The target was an alcohol dehydrogenase from Pseudomonadota.

Target sequence: MIEPDGPGQAIVAPRLVSLISRDVQILHGVYGARQEPERVPVSEGVGEVIAVGEGVSQVKVGDRVICGHFPDWLEGPFRIDVFAHDVGVTHDGWLAEKVVLPAAALIRVPDSLADKDVAALASAGLTAWNALMEVCKVKPGELVLCLGTGGVALAALKLARLHGARVAITSSSDEKLDIARQLGADITINYRTHPDWAAQVMALTNNTGADVILETGGQDTLGQSIAAAAVNGRIAVIGVTTGKHSPITCPSS

Starting minibinder sequence: MKKIEHELVRIDPDTGDPEYEADFDGFVLTKIVSPDGDTSIFARPADAPEDAPPVQIFPLNNDLF

The predicted pose of the binder on its target:
Amino acid sequence: MIEPDGPGQAIVAPRLVSLISRDVQILHGVYGARQEPERVPVSEGVGEVIAVGEGVSQVKVGDRVICGHFPDWLEGPFRIDVFAHDVGVTHDGWLAEKVVLPAAALIRVPDSLADKDVAALASAGLTAWNALMEVCKVKPGELVLCLGTGGVALAALKLARLHGARVAITSSSDEKLDIARQLGADITINYRTHPDWAAQVMALTNNTGADVILETGGQDTLGQSIAAAAVNGRIAVIGVTTGKHSPITCPSS
Amino acid sequence: MKKIEHELVRIDPDTGDPEYEADFDGFVLTKIVSPDGDTSIFARPADAPEDAPPVQIFPLNNDLF
């Protein structure tokens, strides 16, 4: 029997990994912060639970699971300590036969979905991270506008708050906006009651607008996203294409 | 997602980079393509001064532009 590293932990055998830009930078040796020489890389993946520690009931051996790369970010308001557990950077990552993760952060996936389909579901955090950190390079104090309350938008809300940014978020649902506020959104706009939601963004920001916009609505919303942008504003237009899935050759030999 | 049609409007004399424009929803979208295929996309209001700072647009995994 394989013994996990401690209570509340699970050992996962990776089946498919998802590369994000920082993983590529780490593998090429160009990531800004130095990595520990023996750090196992790769931030996210899908895999099978092969062992659970004491007190674990949310998953069991044999479950197929996914996890984002900030596994201590389970719920609740922004906390700087979430950043202390960063899979593939501060803790060993998915490019291994086994990875240790908090069981509470694991999400079980249906047996009927293939690994490639499950990895696409795991990639909301990857997509949000890439858009905010690598592409738009969000800075503390800036305003991020997320369109809707889908997985990418909610992941972006959490990441933006972690990095000291403010968040505006739109939805058709007051219930979902209430949840977004509980997660730390500073501005919420229901676009059914305010179809010209860009005007609401401008009014609520003293005509400054949003510095970064995560545009998931495409051509139908792009005009308003441009209108809502601040001076030097950046818009990431996020397609419907799922994240790329690749086998990873370890560069260590 | 329906592609926004751009027209070639000039080639930068210093870099050789083609520059394209599209009218979109009261904005002018400018696309600049480097020789290695990297794109830079900017939006400004059609009625704004030419020196107004543009909004930068980044396509991520799409062919909208």

Every structure and outcome here was computed by a predictive model, and none was tested experimentally.

## Candidate 1

L60E and N62D introduced acids into the binder. L60 had rested against target A131, V135, A236 and I238, while N62 hydrogen-bonded to the backbone of target V237. The substitutions sharply reduced predicted affinity relative to the starting design, which remained the incumbent. No reliable pose emerged, plausibly because burying charge in this nonpolar patch was costly.

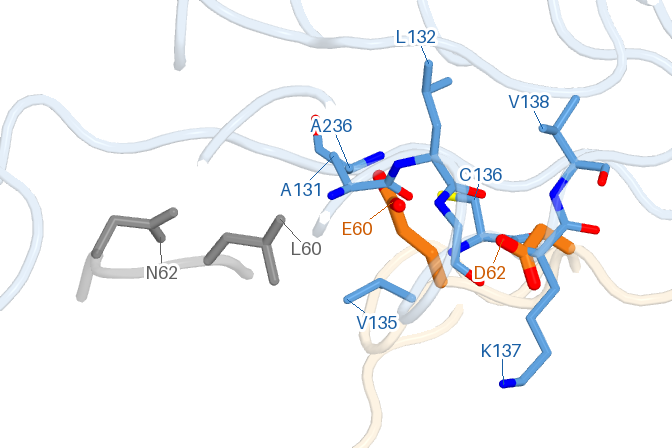
L60E and N62D are overlaid on the incumbent's pose, with old side chains gray, new ones orange and target residues, including A131, V135 and A236, blue. Only one of the repeated predictions is pictured each time, with dashes for its possible hydrogen bonds; only those that persist from model to model count as bonds in the text.

## Candidate 2

I4L and F65M altered both ends of the binder, where I4 grazed target Q219 and L222, and F65 lay against target L222 and V237. For predicted binding, the pair was strongly detrimental. The binder could not be placed with confidence, leaving the cost of such conservative changes unexplained.

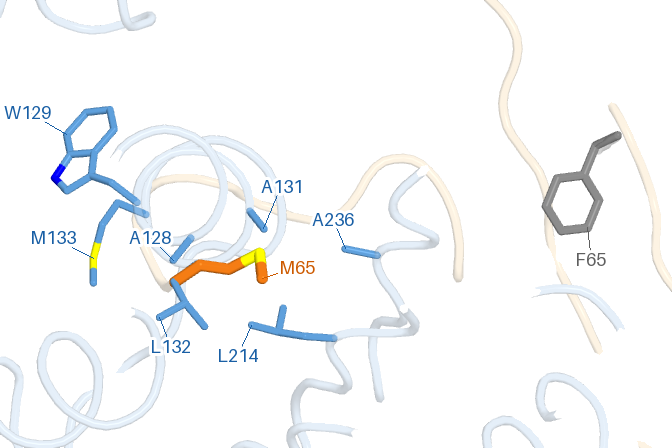
F65M is overlaid on the incumbent's pose, with target W129, L132 and L214.

## Candidate 3

F24W enlarged a ring that met target Q219 and L222, and I57K replaced a side chain nestled against target I226 and I235. With this variant, binding was expected to fall far below the incumbent's. No convincing complex formed. Lysine among hydrophobic residues was a likely liability, though the tryptophan may have contributed.

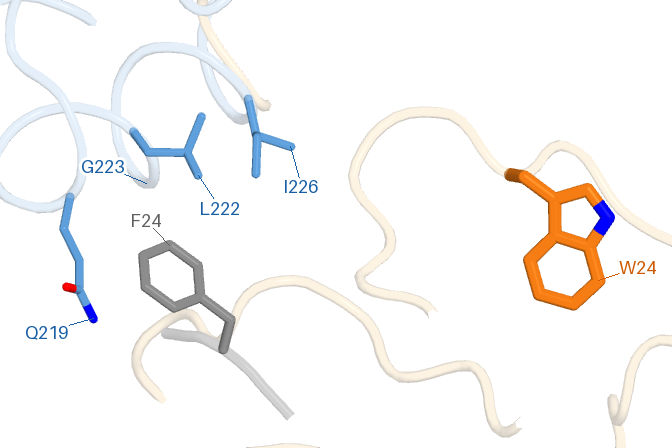
F24W is overlaid on the incumbent's pose, with target Q219 and L222.

## Candidate 4

L60Y and L64F put rings in place of leucines, one on the target's A131/V135 patch and one against its Q219. The pair was predicted to be detrimental relative to the incumbent. Y60 reached target N130 but lost the contact with A236 and the backbone hydrogen bond to G239. F64 added target G218 and V237, and the binder's K2 and N62 also gained contacts. These gains perhaps could not offset a poorer fit at position 60.

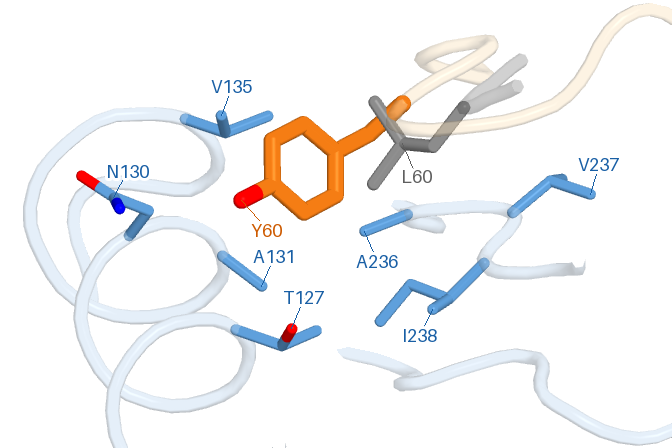
L60Y is shown with target N130, A131, V135 and I238.

## Candidate 5

M1R, I4V, F24W and F58L came together. M1 and I4 only brushed the target, and F24 met its Q219 and L222. F58 covered target V135 and R234 while pairing its backbone with I235 and V237. Grafting these onto the incumbent greatly loosened its modelled grip. No dependable pose remained; losing the F58 ring was one possible cause.

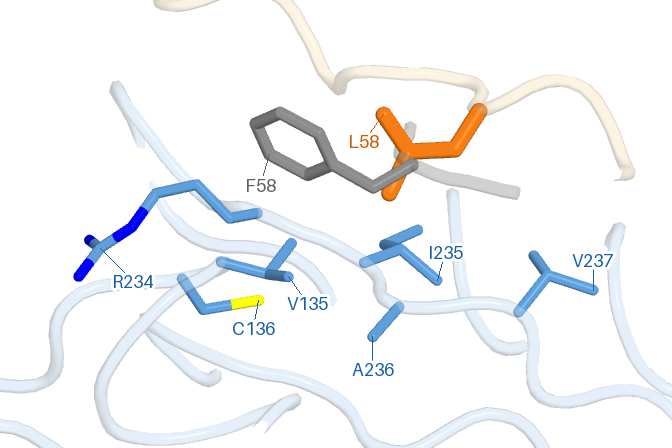
F58L is overlaid on the incumbent's pose, with target V135 and R234.

## Candidate 6

F24M, P53I, F58M and F65W changed binder residues that touched, among others, target L222, V231, V135 and V237, respectively. The substitutions reduced predicted affinity severely. The binding mode became uncertain, perhaps because several fitted phenylalanines were reshaped at once.

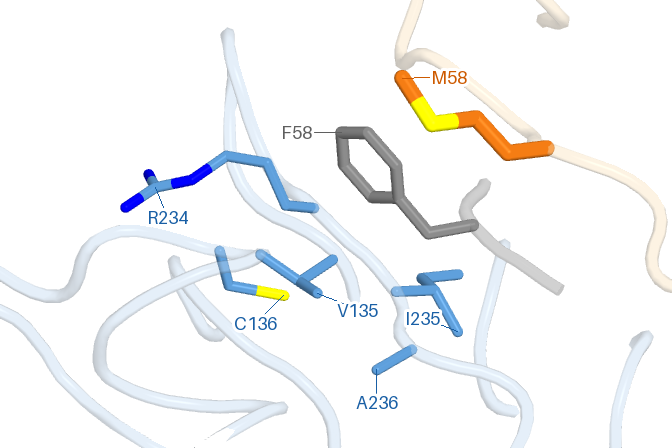
F58M is overlaid on the incumbent's pose, with target V135 and R234.

## Candidate 7

F27L and L29F swapped side chains along one binder strand. F27 had spanned target G223, I226 and A227, whereas L29 hardly reached I226. For computed binding, the swap was highly detrimental. No trustworthy pose resulted, suggesting that a ring at position 29 could not replace one lying on the target helix, where glycine and alanine left room for it.

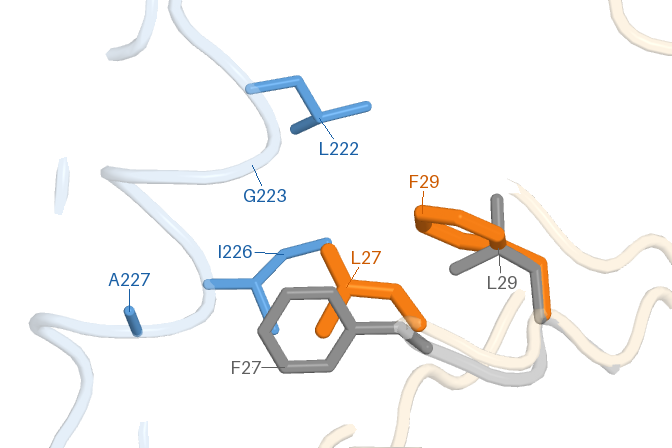
F27L and L29F are overlaid on the incumbent's pose, with target G223, I226 and A227.

## Candidate 8

L29N changed a residue skimming target I226, and F58P one whose backbone paired with target I235 and V237. Binding was expected to drop steeply with this variant. The model found no convincing placement. Proline lacks an amide hydrogen and probably disrupted the strand pairing, while asparagine may have unsettled the binder's own fold.

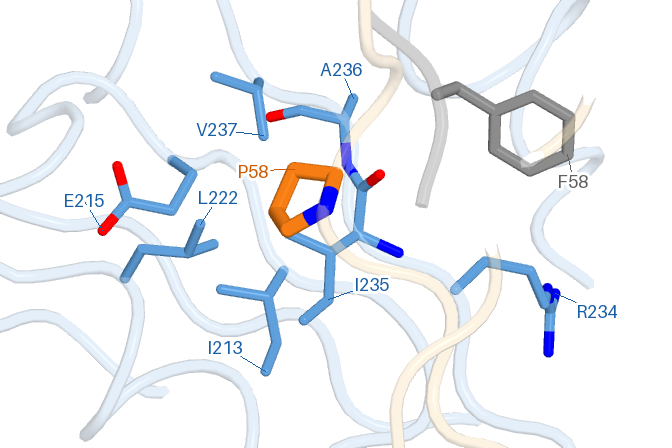
F58P is overlaid on the incumbent's pose, with target I235 and V237.

## Candidate 9

A43L and L64F enlarged binder residues touching target I226 and Q219, respectively. Relative to the incumbent, the pair was predicted to be very harmful. The pose became unreliable. Because candidate 4 had still docked with L64F, crowding at position 43 seemed the likelier cause, although it was not tested alone.

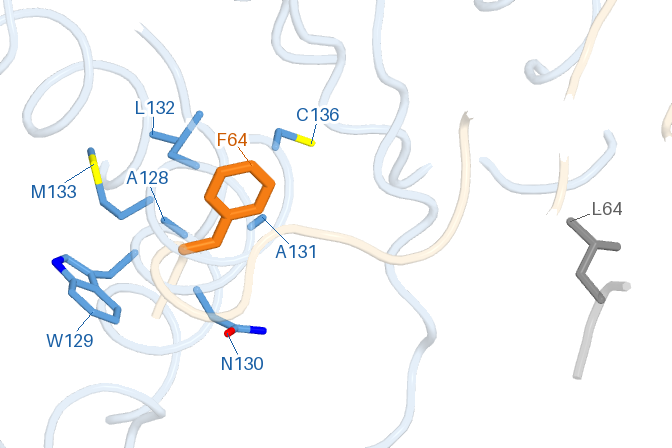
L64F is overlaid on the incumbent's pose, with target W129, N130 and L132.

## Candidate 10

F24V shortened a side chain on target Q219 and L222. Alongside it, V55W, I57L and F58W remodelled the binder strand lying against target A229, I226, I235, V135 and R234. Grafting them onto the incumbent loosened its predicted grip.

W55 gained a hydrogen bond to the backbone of target A230, and L57 traded target I226 for L222. W58 kept its backbone pairing but left target R234, V24 only grazed target G223, and Q56 lost its backbone bond to target G233. The larger rings may have strained the strand's fit.

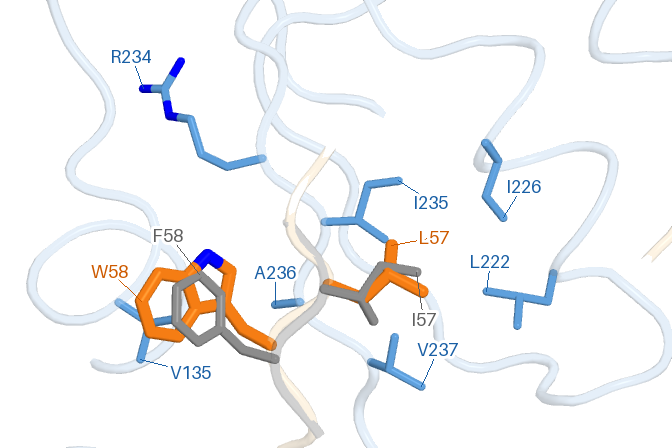
F58W and I57L are shown with target V135, L222 and I235, with the old binder overlaid on the new pose.

## Candidate 11

D25T, Q56K, I57L and L60D were combined. D25 had touched target G223, Q56 paired with the backbone of target G233 and I235, and I57 and L60 met hydrophobic surfaces around target I226 and V135. The substitutions cut predicted affinity drastically. No credible complex emerged, and an acid at position 60 was again a reasonable suspect.

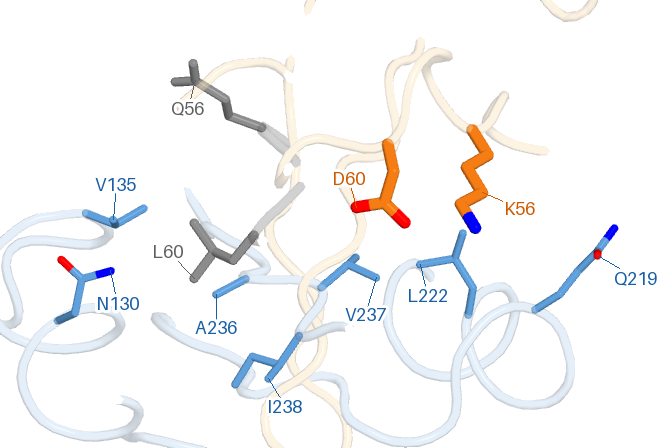
L60D and Q56K are overlaid on the incumbent's pose, with target V135, A236 and I238.

## Candidate 12

D25E lengthened the binder's acid beside target G223, and P59L replaced a strand proline that scarcely reached target V237. For predicted binding, the pair was beneficial, and this candidate became the incumbent.

L59 now sat against target V237, while E25 only brushed target Q219 and G223. Binder I4 settled onto Q219, and binder F65 withdrew from target L222 and V237. Leucine plausibly offered both hydrophobic contact and a more regular strand, though its effect was not separated from that of D25E.

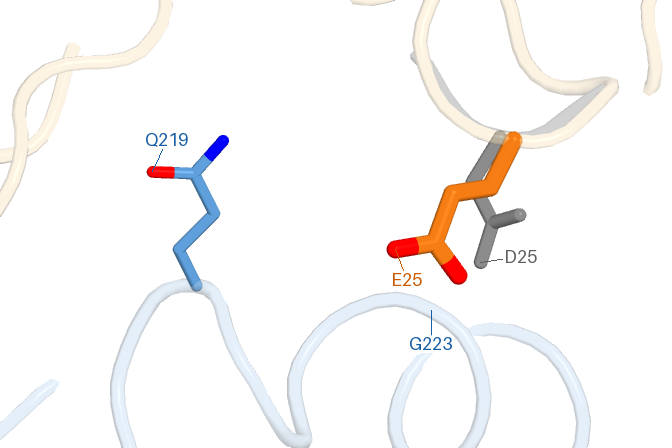
D25E is shown with target Q219 and G223.

## Candidate 13

M1S, V28R, N61G and N62A were added on top of D25E and P59L. M1 had lain against target G218 and V237, V28 had no stable target contact, N61 grazed target G239, and N62 hydrogen-bonded to the backbone of target V237. With this variant, binding was expected to increase, and all four substitutions were carried forward.

A62 exchanged the hydrogen bond for packing against V237, G61 skimmed target F78 and G239, and neither S1 nor R28 steadily engaged the target. Smaller residues may have let the loop after the strand settle with fewer polar groups to desolvate.

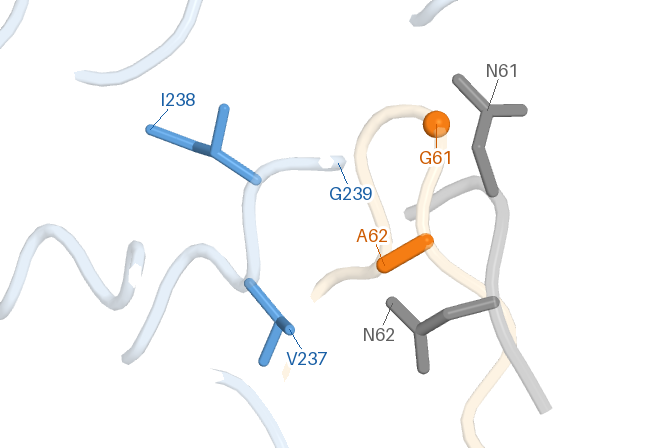
N61G and N62A are shown with target V237, I238 and G239.

## Candidate 14

K3E and G61Y changed peripheral residues of the new incumbent, K3 lightly touching target Q219 and G61 target F78 and G239. The pair was predicted to be detrimental. Neither new residue held a steady contact, the pose shifted, and binder A62 and L64 lost target V237 and Q219, respectively. The loop may have had trouble accommodating a bulky ring.

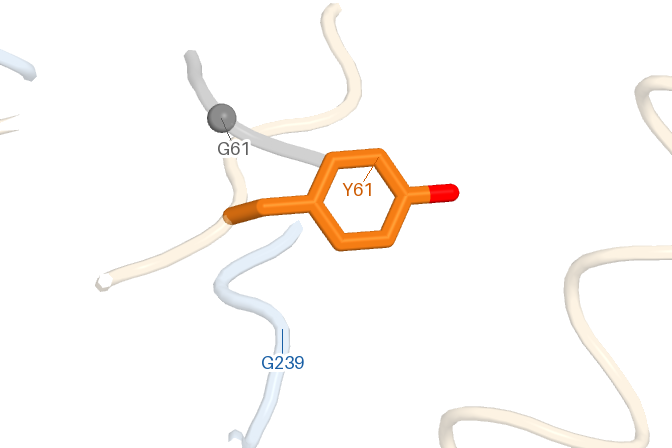
G61Y is shown with target G239.

## Candidate 15

K3Y, F27T, L29M and F58V came next. K3 and L29 had marginal contacts with target Q219 and I226, F27 lay across the target helix, and F58 covered target V135 and R234. Grafting these onto the incumbent weakened its modelled grip substantially.

Y3 and M29 stayed marginal. T27 kept only target I226, and V58 lost target R234 despite preserving its backbone bonds. Strand pairing apparently could not compensate for the missing aromatic surfaces.

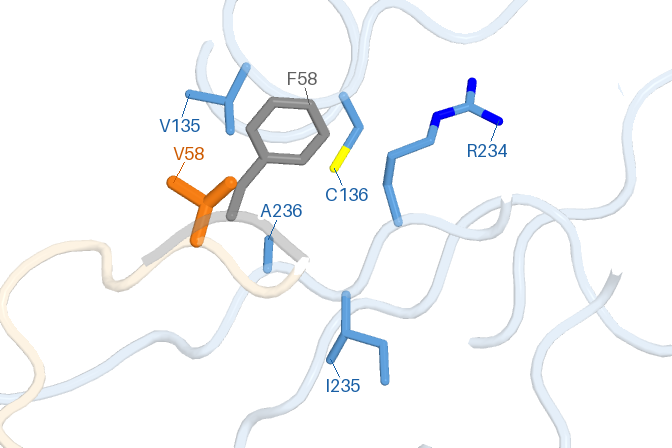
F58V is shown with target V135 and R234.

## Candidate 16

K2P, V33I, P35L and Q56E were tried together. K2 had brushed target Q219, V33 and P35 lacked stable target contacts, and Q56 paired with target G233 and I235. The substitutions greatly reduced predicted affinity. No reliable pose was found, and the old contacts, slight or made through the backbone, did not explain why.

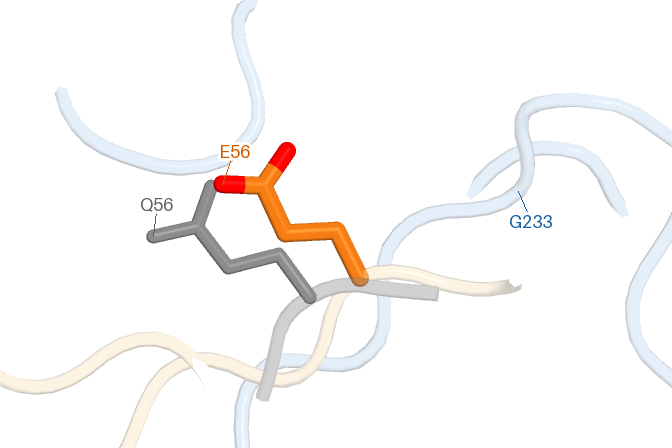
Q56E is shown with target G233.

## Candidate 17

I4W, V55F and A62Q enlarged binder residues touching target Q219, A229 and V237, respectively, while L60V shortened the leucine on the target's A131/V135 patch. For predicted binding, the set was severely detrimental. The binder's placement became doubtful, possibly because added bulk crowded the interface while valine underfilled the patch.

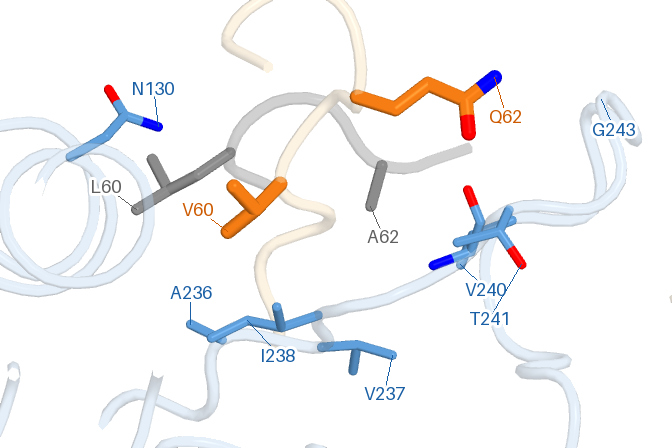
L60V and A62Q are shown with target A236, V237 and I238.

## The final design and what the target wanted

Candidate 13 was the best overall. It carried M1S, D25E, V28R, P59L, N61G and N62A, and was predicted to bind far better than the start, with a confidently modelled interface.

Final sequence: SKKIEHELVRIDPDTGDPEYEADFEGFRLTKIVSPDGDTSIFARPADAPEDAPPVQIFLLGADLF

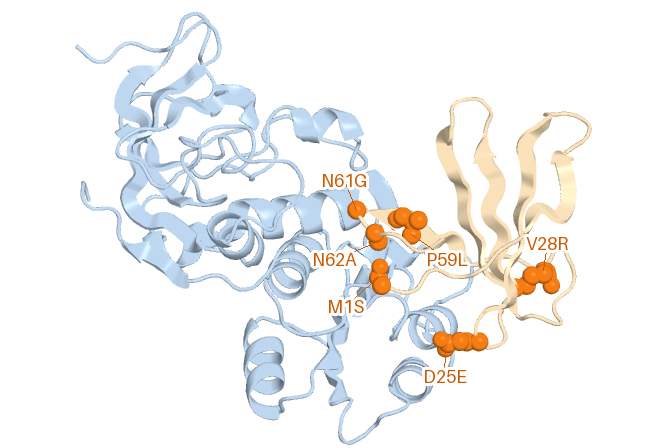
The final complex is shown with the target pale blue, the binder pale orange and side chains that differ from the start as orange spheres.

The predictions favored a binder strand whose Q56, F58 and L60 paired, backbone to backbone, with the target's G233–G239 segment. Its preferred packing residues were hydrophobic: V55 and I57 against target I235, phenylalanine at 58 over target V135 and R234, leucine at 59 on target V237, and leucine at 60 on the target's A131/V135 patch. Alongside, the binder's aromatic F24 and F27 and small A43 covered the target helix from L222 to A227, and small residues suited binder positions 61 and 62.

The predictions disfavored designs with charge at binder position 57 or 60, proline within the pairing strand, loss of the rings at 24, 27 or 58, or extra bulk at 43, 55 and 60–62. Because substitutions always came in groups, each of these preferences remained an inference.